Designing an antibody Fv against a Desulfobotulus response regulator

The binder covers a mixed surface: a helix bearing hydrophobic side chains, a neighbouring strand and loop with charged residues, and parts of nearby helices. This surface belongs to the two-component system chemotaxis response regulator CheY/response regulator DesR from Desulfobotulus. All structures and binding outcomes here are computational estimates, and none has been measured.

Target sequence: MRKIRSIVVDDEAHIRLFLRTVLQRAGLDVVGEAVNGDEGLLLVEKEMPDLVLMDINMPVKTGDEVIADMKRRSPMSKIIMLTSVADAGTITRCIEAGADDYIRKDTPYQEMAALIKEIIGDMEVEV

Starting design: VH: QVQLVQSGAEVKKPGSSVKVSCKASGYSYDEFNISWVRQAPGQGLEWIGGINVYRGTTNYNAKFQGRVTITVDKSTTTAYMELSSLRSEDTAVYFCARIDTRDLYHLMDVWGQGTTVTVSS VL: DIQMTQSPSSLSASVGDRVTITCKASQSIEVLLAWYQQKPGKAPKFLIYAASFRHSGVPDRFSGSGSGTDFTLTISSLQPEDFATYFCQQSFDYPYTFGQGTKLEIK

Folding the sequences together gives this model.
Amino acid sequence: MRKIRSIVVDDEAHIRLFLRTVLQRAGLDVVGEAVNGDEGLLLVEKEMPDLVLMDINMPVKTGDEVIADMKRRSPMSKIIMLTSVADAGTITRCIEAGADDYIRKDTPYQEMAALIKEIIGDMEVEV
Amino acid sequence: QVQLVQSGAEVKKPGSSVKVSCKASGYSYDEFNISWVRQAPGQGLEWIGGINVYRGTTNYNAKFQGRVTITVDKSTTTAYMELSSLRSEDTAVYFCARIDTRDLYHLMDVWGQGTTVTVSS
Amino acid sequence: DIQMTQSPSSLSASVGDRVTITCKASQSIEVLLAWYQQKPGKAPKFLIYAASFRHSGVPDRFSGSGSGTDFTLTISSLQPEDFATYFCQQSFDYPYTFGQGTKLEIK
């Protein structure tokens, strides 16, 4: 059984540290980190990860634009958005672009790890 | 200037309620949660609960569940904490603090000045 | 609830001393630990997050370390303004909990 392979996308080093540790606690392998959407797209194409955990509020591009490109480059990757603002319009646009789920940033660490475990519990590890 | 300004000191009788206000200024109110923390005389800090300002959803310490209500009025950028069925052990300084909802570490980076609540018979 | 236990409860030191305050969690909290400074009659002031990252404007004589259950705040060369009570706090899970505090007094 291989570990679920994941990447993180966020422009802040201390946020990427948080995301790496929460993914590792949930039992995932973190195979890469990216500091912006453009690096994230390259990394998704290179690594073909099972899961992408990324910030909805990217400084340069909207999250829905980046998500659509990521899904084109790696259609099997499950994309989970991190949001500090959760309105129906923003979430709806991201889901329509291909996002598979979202997690609010005001979720405590242990609860976030549990949510990620639940999300990956539905993923098949072998075909 | 980022600031949280709380209402003044209160003296209450056992069995009554208190409602403390926390007015925020100098920042984008929707981007931060508000937490409430109390400190009994000579004691440590105790988290009461918090509110997501944007969504209006609350989380309470189970110790206070059923006695505490946290609300927000976004038009005045003011949060409220109401504690009911007061007892002598509720005598404390009550603080509000903001938490950056963009920060996964949930940092209480700015605090109000505190509101002294005294419960005496 | 996750208990946070600080030691020592109080400490006397002189200006220029190096001091160390410890905080122990009742279960692993990874690096989800913050440190606060509180002076009498004032609200706590945020110092350290993620166990080791200084908040903007905090002097570099303040440093934090640790992960899991054992954490340390170090002040490398005490200044007169550093005499206060220090609290640790976990943000790993609700309810957020604080250590009981360490009072740092001038000798």

Binder residues carry the label VH or VL, and residues without either belong to the target. Numbering is sequential along each chain and follows no antibody scheme.

At the start, the binder's CDR-H3 lies against the helix carrying H14 and F18 and the loop from K105 to P108. CDR-H2 meets V85, A86, R104 and D106, while VL reaches from H14 to R25, Y109 and Q110. Each step is made on the best design so far and judged against it.

1. Q: What do VH R55P and VL E30D do to the strength of the complex? A: They are predicted to strengthen it, and both are carried forward. VH R55 touches A86 and hydrogen-bonds to its backbone, but sits near the like-charged R104; proline gives up both the contacts and the possible repulsion. The shorter VL D30 keeps the salt bridge to R25, adds a hydrogen bond to Y109 and touches T21. Elsewhere, the VH Y54 backbone bonds to R104 and VL gains contact with A13 and L17, while VH N52 loses its bond to D106. Either replacement could account for the gain.

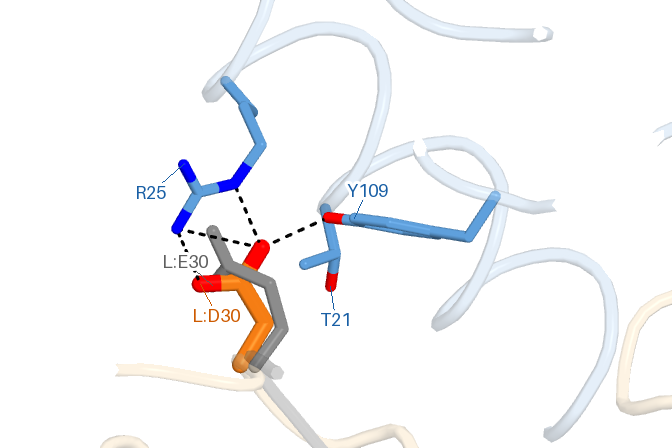
VL E30D, with the old side chain in gray, the new one in orange, and target T21, R25 and Y109 in blue. Dashes in these pictures mark polar contacts in a single prediction; some don't hold up in repeat predictions, and the text doesn't count them.

2. Q: What is the likely consequence of VH Y54L and VH Y105Q for target engagement? A: Much weaker predicted engagement, so both are dropped. VH Y54 rests on A86, while VH Y105 lies against H14 and F18 and hydrogen-bonds to their backbone. The variant cannot be placed reliably, so its contacts are unknown. Losing the broad aromatic surfaces is a plausible cause.

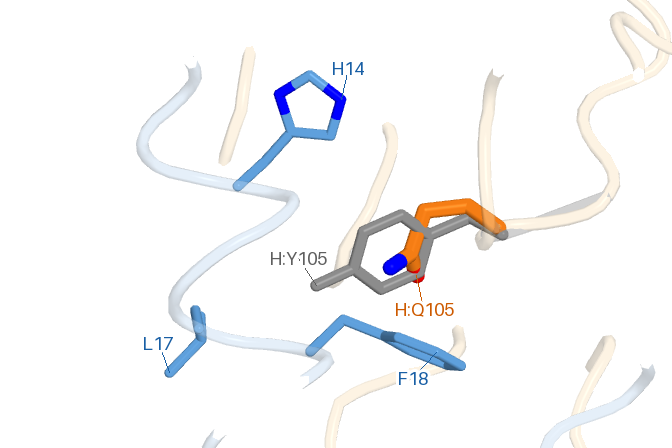
VH Y105Q with target H14, L17 and F18.

3. Q: Would you keep the variant with VL S28E and VL F92M or drop it? A: Either way; predicted binding hardly shifts, and the best design so far stays. VL S28 only grazes R25, whereas the glutamate bonds to it through its own backbone. VL M92 preserves the phenylalanine's contacts with R25, Y109 and Q110, suggesting that a flexible hydrophobic chain can stand in for the ring. Lost VL contacts with T21 and A13 may offset any gain.

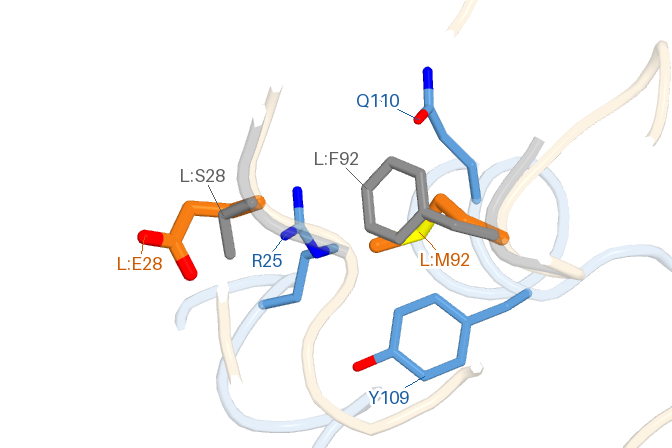
VL F92M and VL S28E with target R25, Y109 and Q110.

4. Q: Would VH Y54L with VH L104I be a step backward for this binder? A: Yes, predicted binding worsens greatly, and the pair is discarded. VH L104 nestles among I15, F18, L19 and K105. Isoleucine branches nearer the backbone and may fit less well, but no trustworthy structure emerges to show this. VH Y54L, which removes the ring beside A86, also appears in step 2 and could explain both losses.

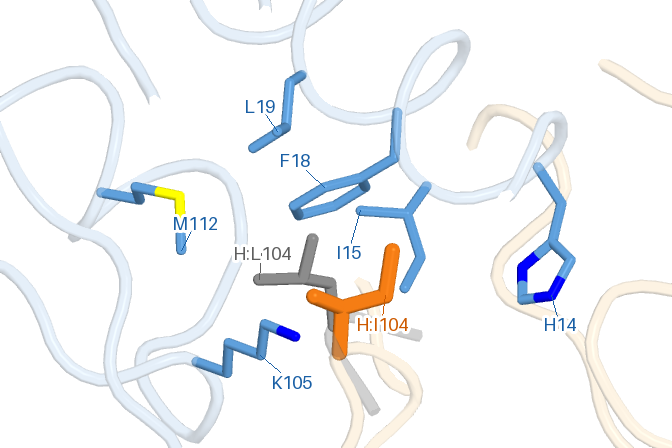
VH L104I with target H14, I15, F18, L19, K105 and M112.

5. Q: True or false: VH T101I with VL Y96L would boost affinity for the target. A: False; predicted affinity falls sharply, and neither is kept. VH T101 contacts D106, and VL Y96 just brushes P108. The variant's placement is uncertain. Isoleucine may be a poor neighbour for the charged D106, or the tyrosine may support the binder's own loops.

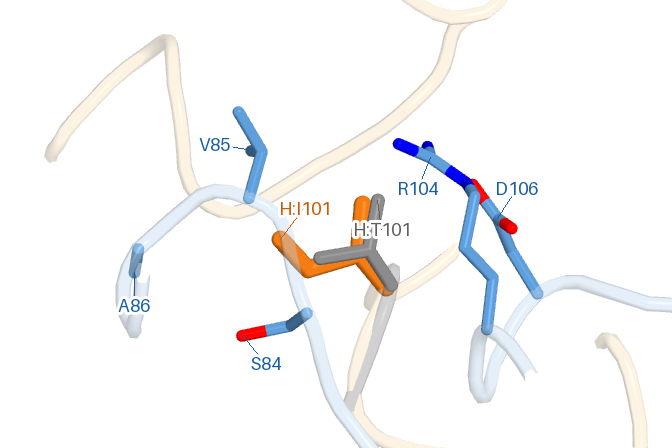
VH T101I with target S84, V85, A86, R104 and D106.

6. Q: What do VH N33I and VL D30G do to the strength of the complex? A: They weaken it in the model and are set aside. VH position 33 only skims D106 before and after. Glycine at VL 30, however, gives up the salt bridge to R25, the hydrogen bond to Y109 and the contact with T21, making it the likelier cause. The gains at R104, A13 and L17 from step 1 also vanish, although VH N52 bonds to D106 again.

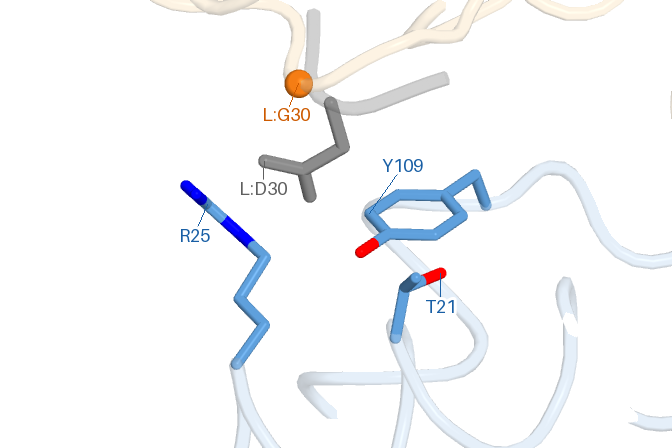
VL D30G with target T21, R25 and Y109.

7. Q: What do you predict VH Y105S and VL F53M do to target engagement? A: Engagement is expected to be far weaker, so neither stays. VH Y105 covers H14 and F18, and VL F53 covers A13, H14 and L17. No dependable arrangement is found for the variant. Both replacements take a ring off the same helix, and serine is probably too short to reach the backbone that tyrosine bonds to.

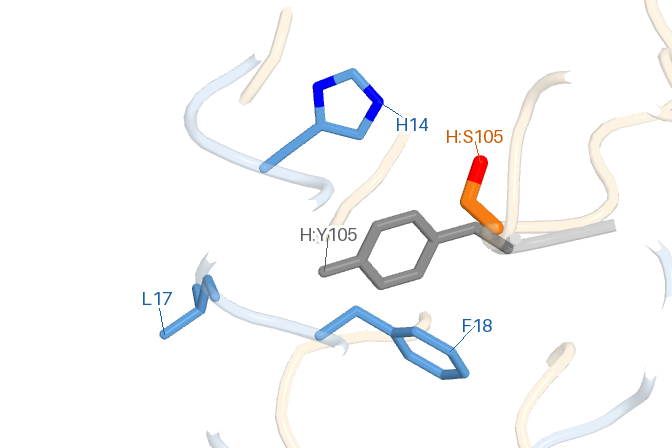
VH Y105S with target H14, L17 and F18.

8. Q: Would you keep the variant with VH N33D and VL L32F or drop it? A: Drop it; predicted binding suffers badly. VH N33 lies at the edge of D106, and VL L32 sits against F18 and Y109. Aspartate might repel D106, and phenylalanine might crowd its aromatic neighbours, but the new complex is too uncertain to confirm either idea.

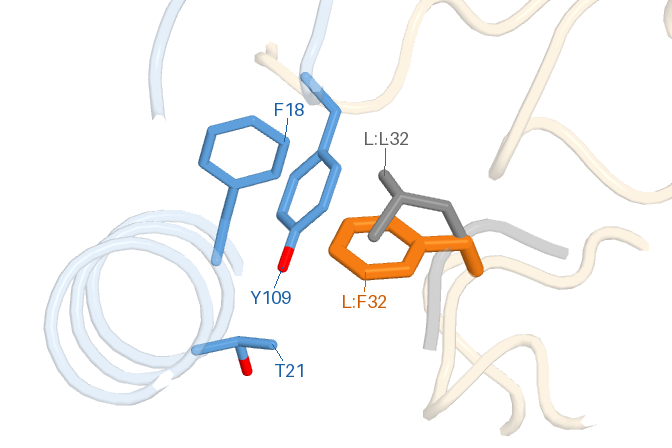
VL L32F with target F18, T21 and Y109.

9. Q: Would VL S28Y with VL Y94W be a step backward? A: Yes, a large one in predicted binding, and both are rejected. VL position 28 still hardly reaches R25. VL W94 keeps the tyrosine's contact with P108 and extends to E111. Meanwhile, VL D30 loses its salt bridge to R25 and hydrogen bond to Y109, and VH T101 leaves D106. The added bulk may shift the binder enough to break these interactions.

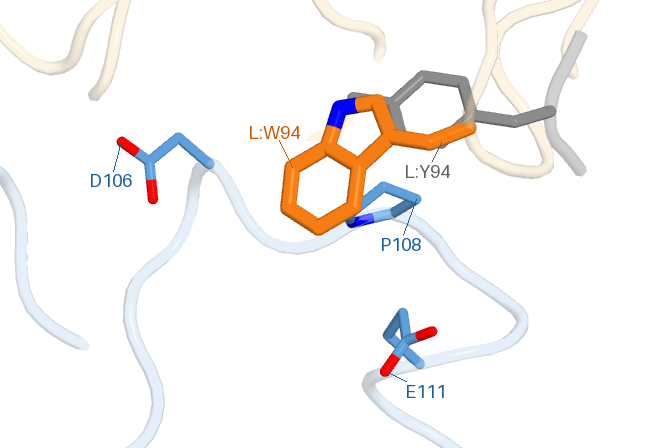
VL Y94W with target D106, P108 and E111.

10. Q: True or false: VH L104G with VL L32F would raise affinity. A: False; computed affinity goes down, and the pair is dropped. Glycine abandons the leucine's packing against I15, F18, L19 and K105, offering only a hydrogen bond between its backbone and that of K105. VL F32 retains F18 and Y109 and adds T21. Elsewhere, VH gains contacts with V85, R104 and I15, while the binder loses some with D106, Y109 and R25. The vacated hydrophobic pocket probably outweighs the additions.

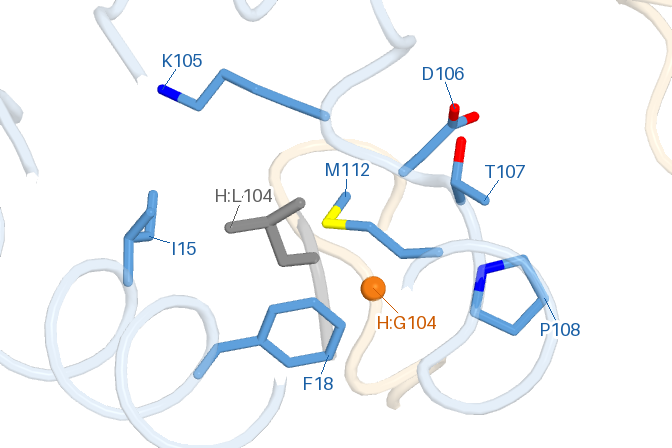
VH L104G with target I15, F18, K105, D106, T107, P108 and M112.

11. Q: What do VH L104F and VL V31L do to the strength of the complex? A: They greatly weaken the modelled complex and are not kept. VH F104 retains the leucine's partners and reaches further, to L82 and M112. VL L31 touches L17 as valine does, and VL D93 loses contact with Q110. These contacts do not explain so large a drop, though the ring may overfill the pocket.

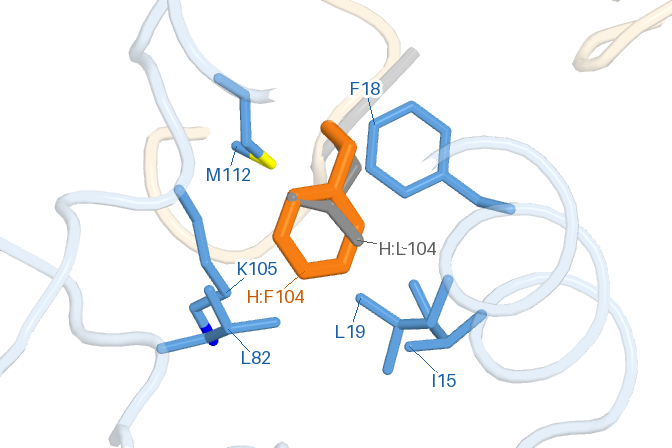
VH L104F with target I15, F18, L19, L82, K105 and M112.

12. Q: What is the likely consequence of VH R102P and VL D30R for engagement? A: Much weaker predicted engagement, so both are discarded. VH R102 only brushes S84 and K105, whereas VL D30 pairs with R25. The variant has no reliable position on the target. Arginine at VL 30 would be expected to repel R25, and proline could also distort CDR-H3.

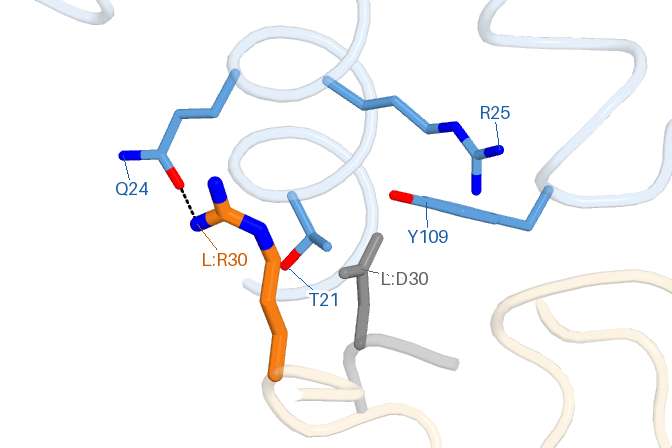
VL D30R with target T21, Q24, R25 and Y109.

13. Q: Would you keep the variant with VH P55R and VH D103S or drop it? A: Keep it; predicted binding improves, making this the best design so far. Neither old residue makes a lasting target contact. The restored VH R55 is again near R104, but now forms a salt bridge with D106, and VH S103 lightly touches H14 and I15. VH N52 regains its bond to D106, VH Y54 swaps its bond to R104 for packing, and the VL F92 backbone gains a bond to Q110. VL D30 loses packing against Y109 but keeps the hydrogen bond. Removing the charge at VH 103 may let the loops settle better, though neither replacement is tested alone.

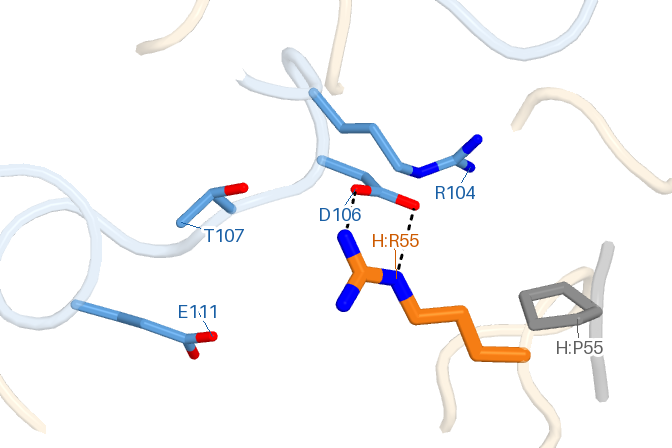
VH P55R with target R104, D106, T107 and E111.

14. Q: Would VH N52D with VH S103D be a step backward? A: Yes, computed binding worsens greatly, and neither is adopted. VH N52 hydrogen-bonds to D106; aspartate instead forms a salt bridge with R104 while bringing negative charge close to D106. VH R55 loses its bridge to D106, and the new contacts of VH Y54 and VL F92 disappear. VH D103, like the serine, only grazes the target. Repulsion from D106 is a plausible cause, but the restored charge at VH 103 may share the blame.

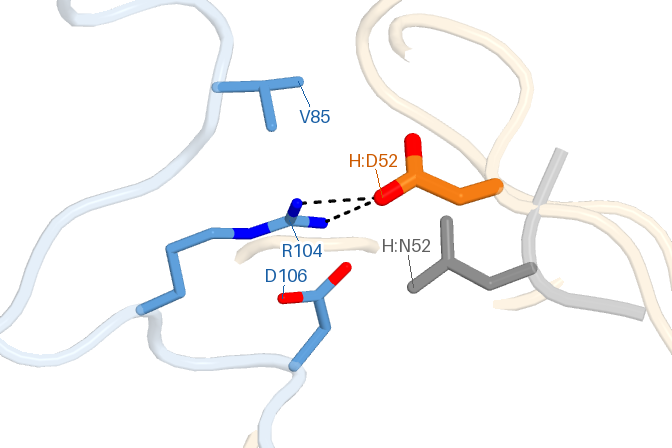
VH N52D with target V85, R104 and D106.

15. Q: True or false: VH L104F with VL F53L would boost affinity. A: False; predicted affinity drops steeply, and both are set aside. The pair enlarges the side chain among I15, F18, L19 and K105 and removes the ring over A13, H14 and L17. The new contacts cannot be assigned with confidence. Together with step 11, this casts suspicion on phenylalanine at VH 104 without isolating it.

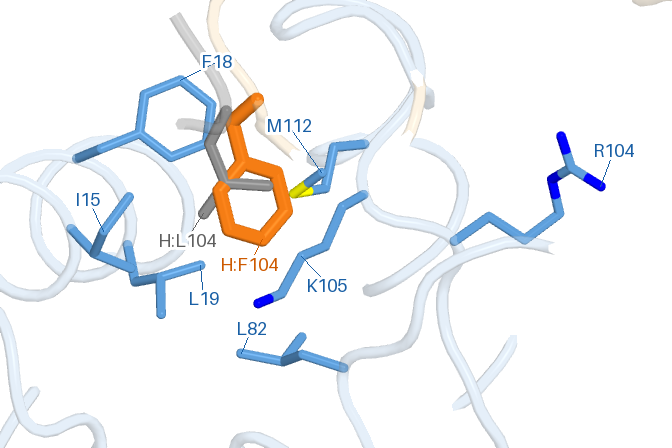
VH L104F with target I15, F18, L19, L82, R104, K105 and M112.

16. Q: What do you predict VH Y105I and VL D30I do to engagement? A: Engagement is expected to be far weaker, so neither stays. No reliable complex emerges, but chemistry suggests a reason. An isoleucine side chain can reproduce neither the hydrogen bonds from VH Y105 to the H14 and F18 backbone nor the polar links from VL D30 to R25 and Y109.

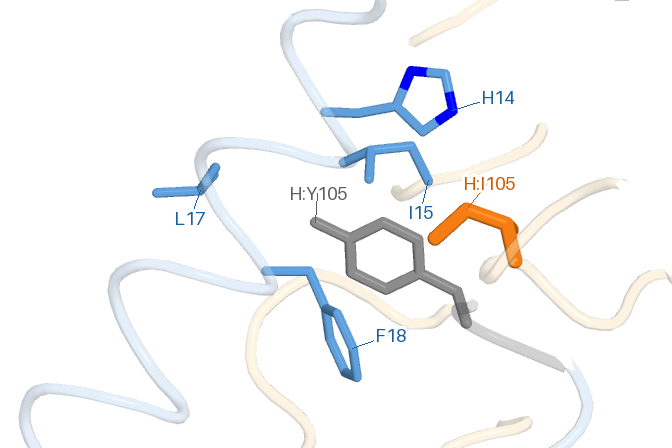
VH Y105I with target H14, I15, L17 and F18.

17. Q: Would you keep the variant with VL Y49L and VL F92W or drop it? A: Drop it; modelled binding suffers severely. The framework residue VL Y49 rests against H14 and hydrogen-bonds to it, while VL F92 lies against R25, Y109 and Q110. Leucine lacks the hydroxyl, and tryptophan may be too large for a site that accepts methionine. With the variant's placement unresolved, both explanations remain tentative.

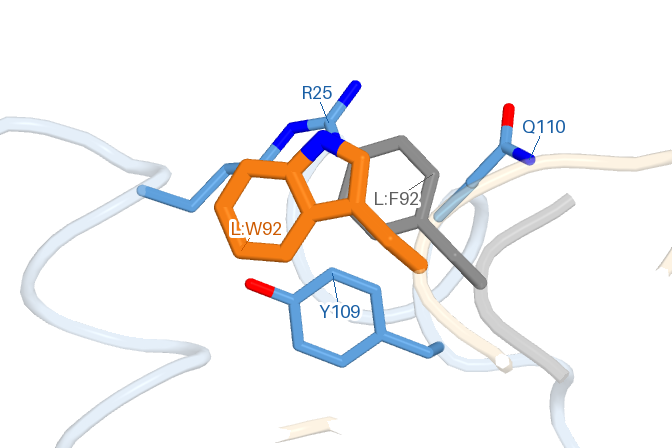
VL F92W with target R25, Y109 and Q110.

The best design overall comes from step 13 and is predicted to bind far better than the start. Because VH 55 returns to arginine, it differs from the start only by VH D103S and VL E30D.

Final design: VH: QVQLVQSGAEVKKPGSSVKVSCKASGYSYDEFNISWVRQAPGQGLEWIGGINVYRGTTNYNAKFQGRVTITVDKSTTTAYMELSSLRSEDTAVYFCARIDTRSLYHLMDVWGQGTTVTVSS VL: DIQMTQSPSSLSASVGDRVTITCKASQSIDVLLAWYQQKPGKAPKFLIYAASFRHSGVPDRFSGSGSGTDFTLTISSLQPEDFATYFCQQSFDYPYTFGQGTKLEIK

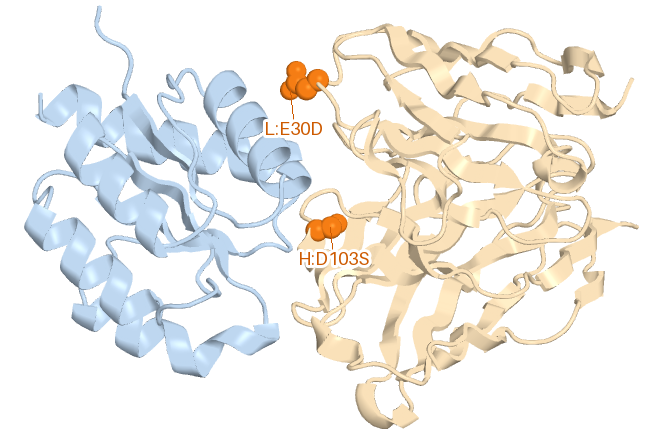
The whole final complex, with the target in pale blue, the binder in pale orange, and VH D103S and VL E30D as orange spheres.

What does this target want from a binder? Since replacements come in pairs, each preference is an inference. Along the helix bearing H14 and F18, the predictions favor leucine at VH 104 to fill the hydrophobic pocket, tyrosines at VH 105 and VL 49 to combine packing with hydrogen bonds, and an aromatic ring at VL 53. Near R25 and Y109, they favor a short acidic side chain at VL 30 and phenylalanine or methionine at VL 92. Around R104 and D106, they favor asparagine at VH 52, tyrosine at VH 54 and threonine at VH 101, with arginine at VH 55 accompanied by a small neutral serine at VH 103.

The predictions argue against placing negative charge beside D106, removing or reversing the charge that faces R25, stripping aromatic rings from the helix, emptying the pocket at VH 104, and adding bulk at VH 104, VL 92 or VL 94. A new contact or salt bridge is worth little in these models if existing interactions are lost along the way.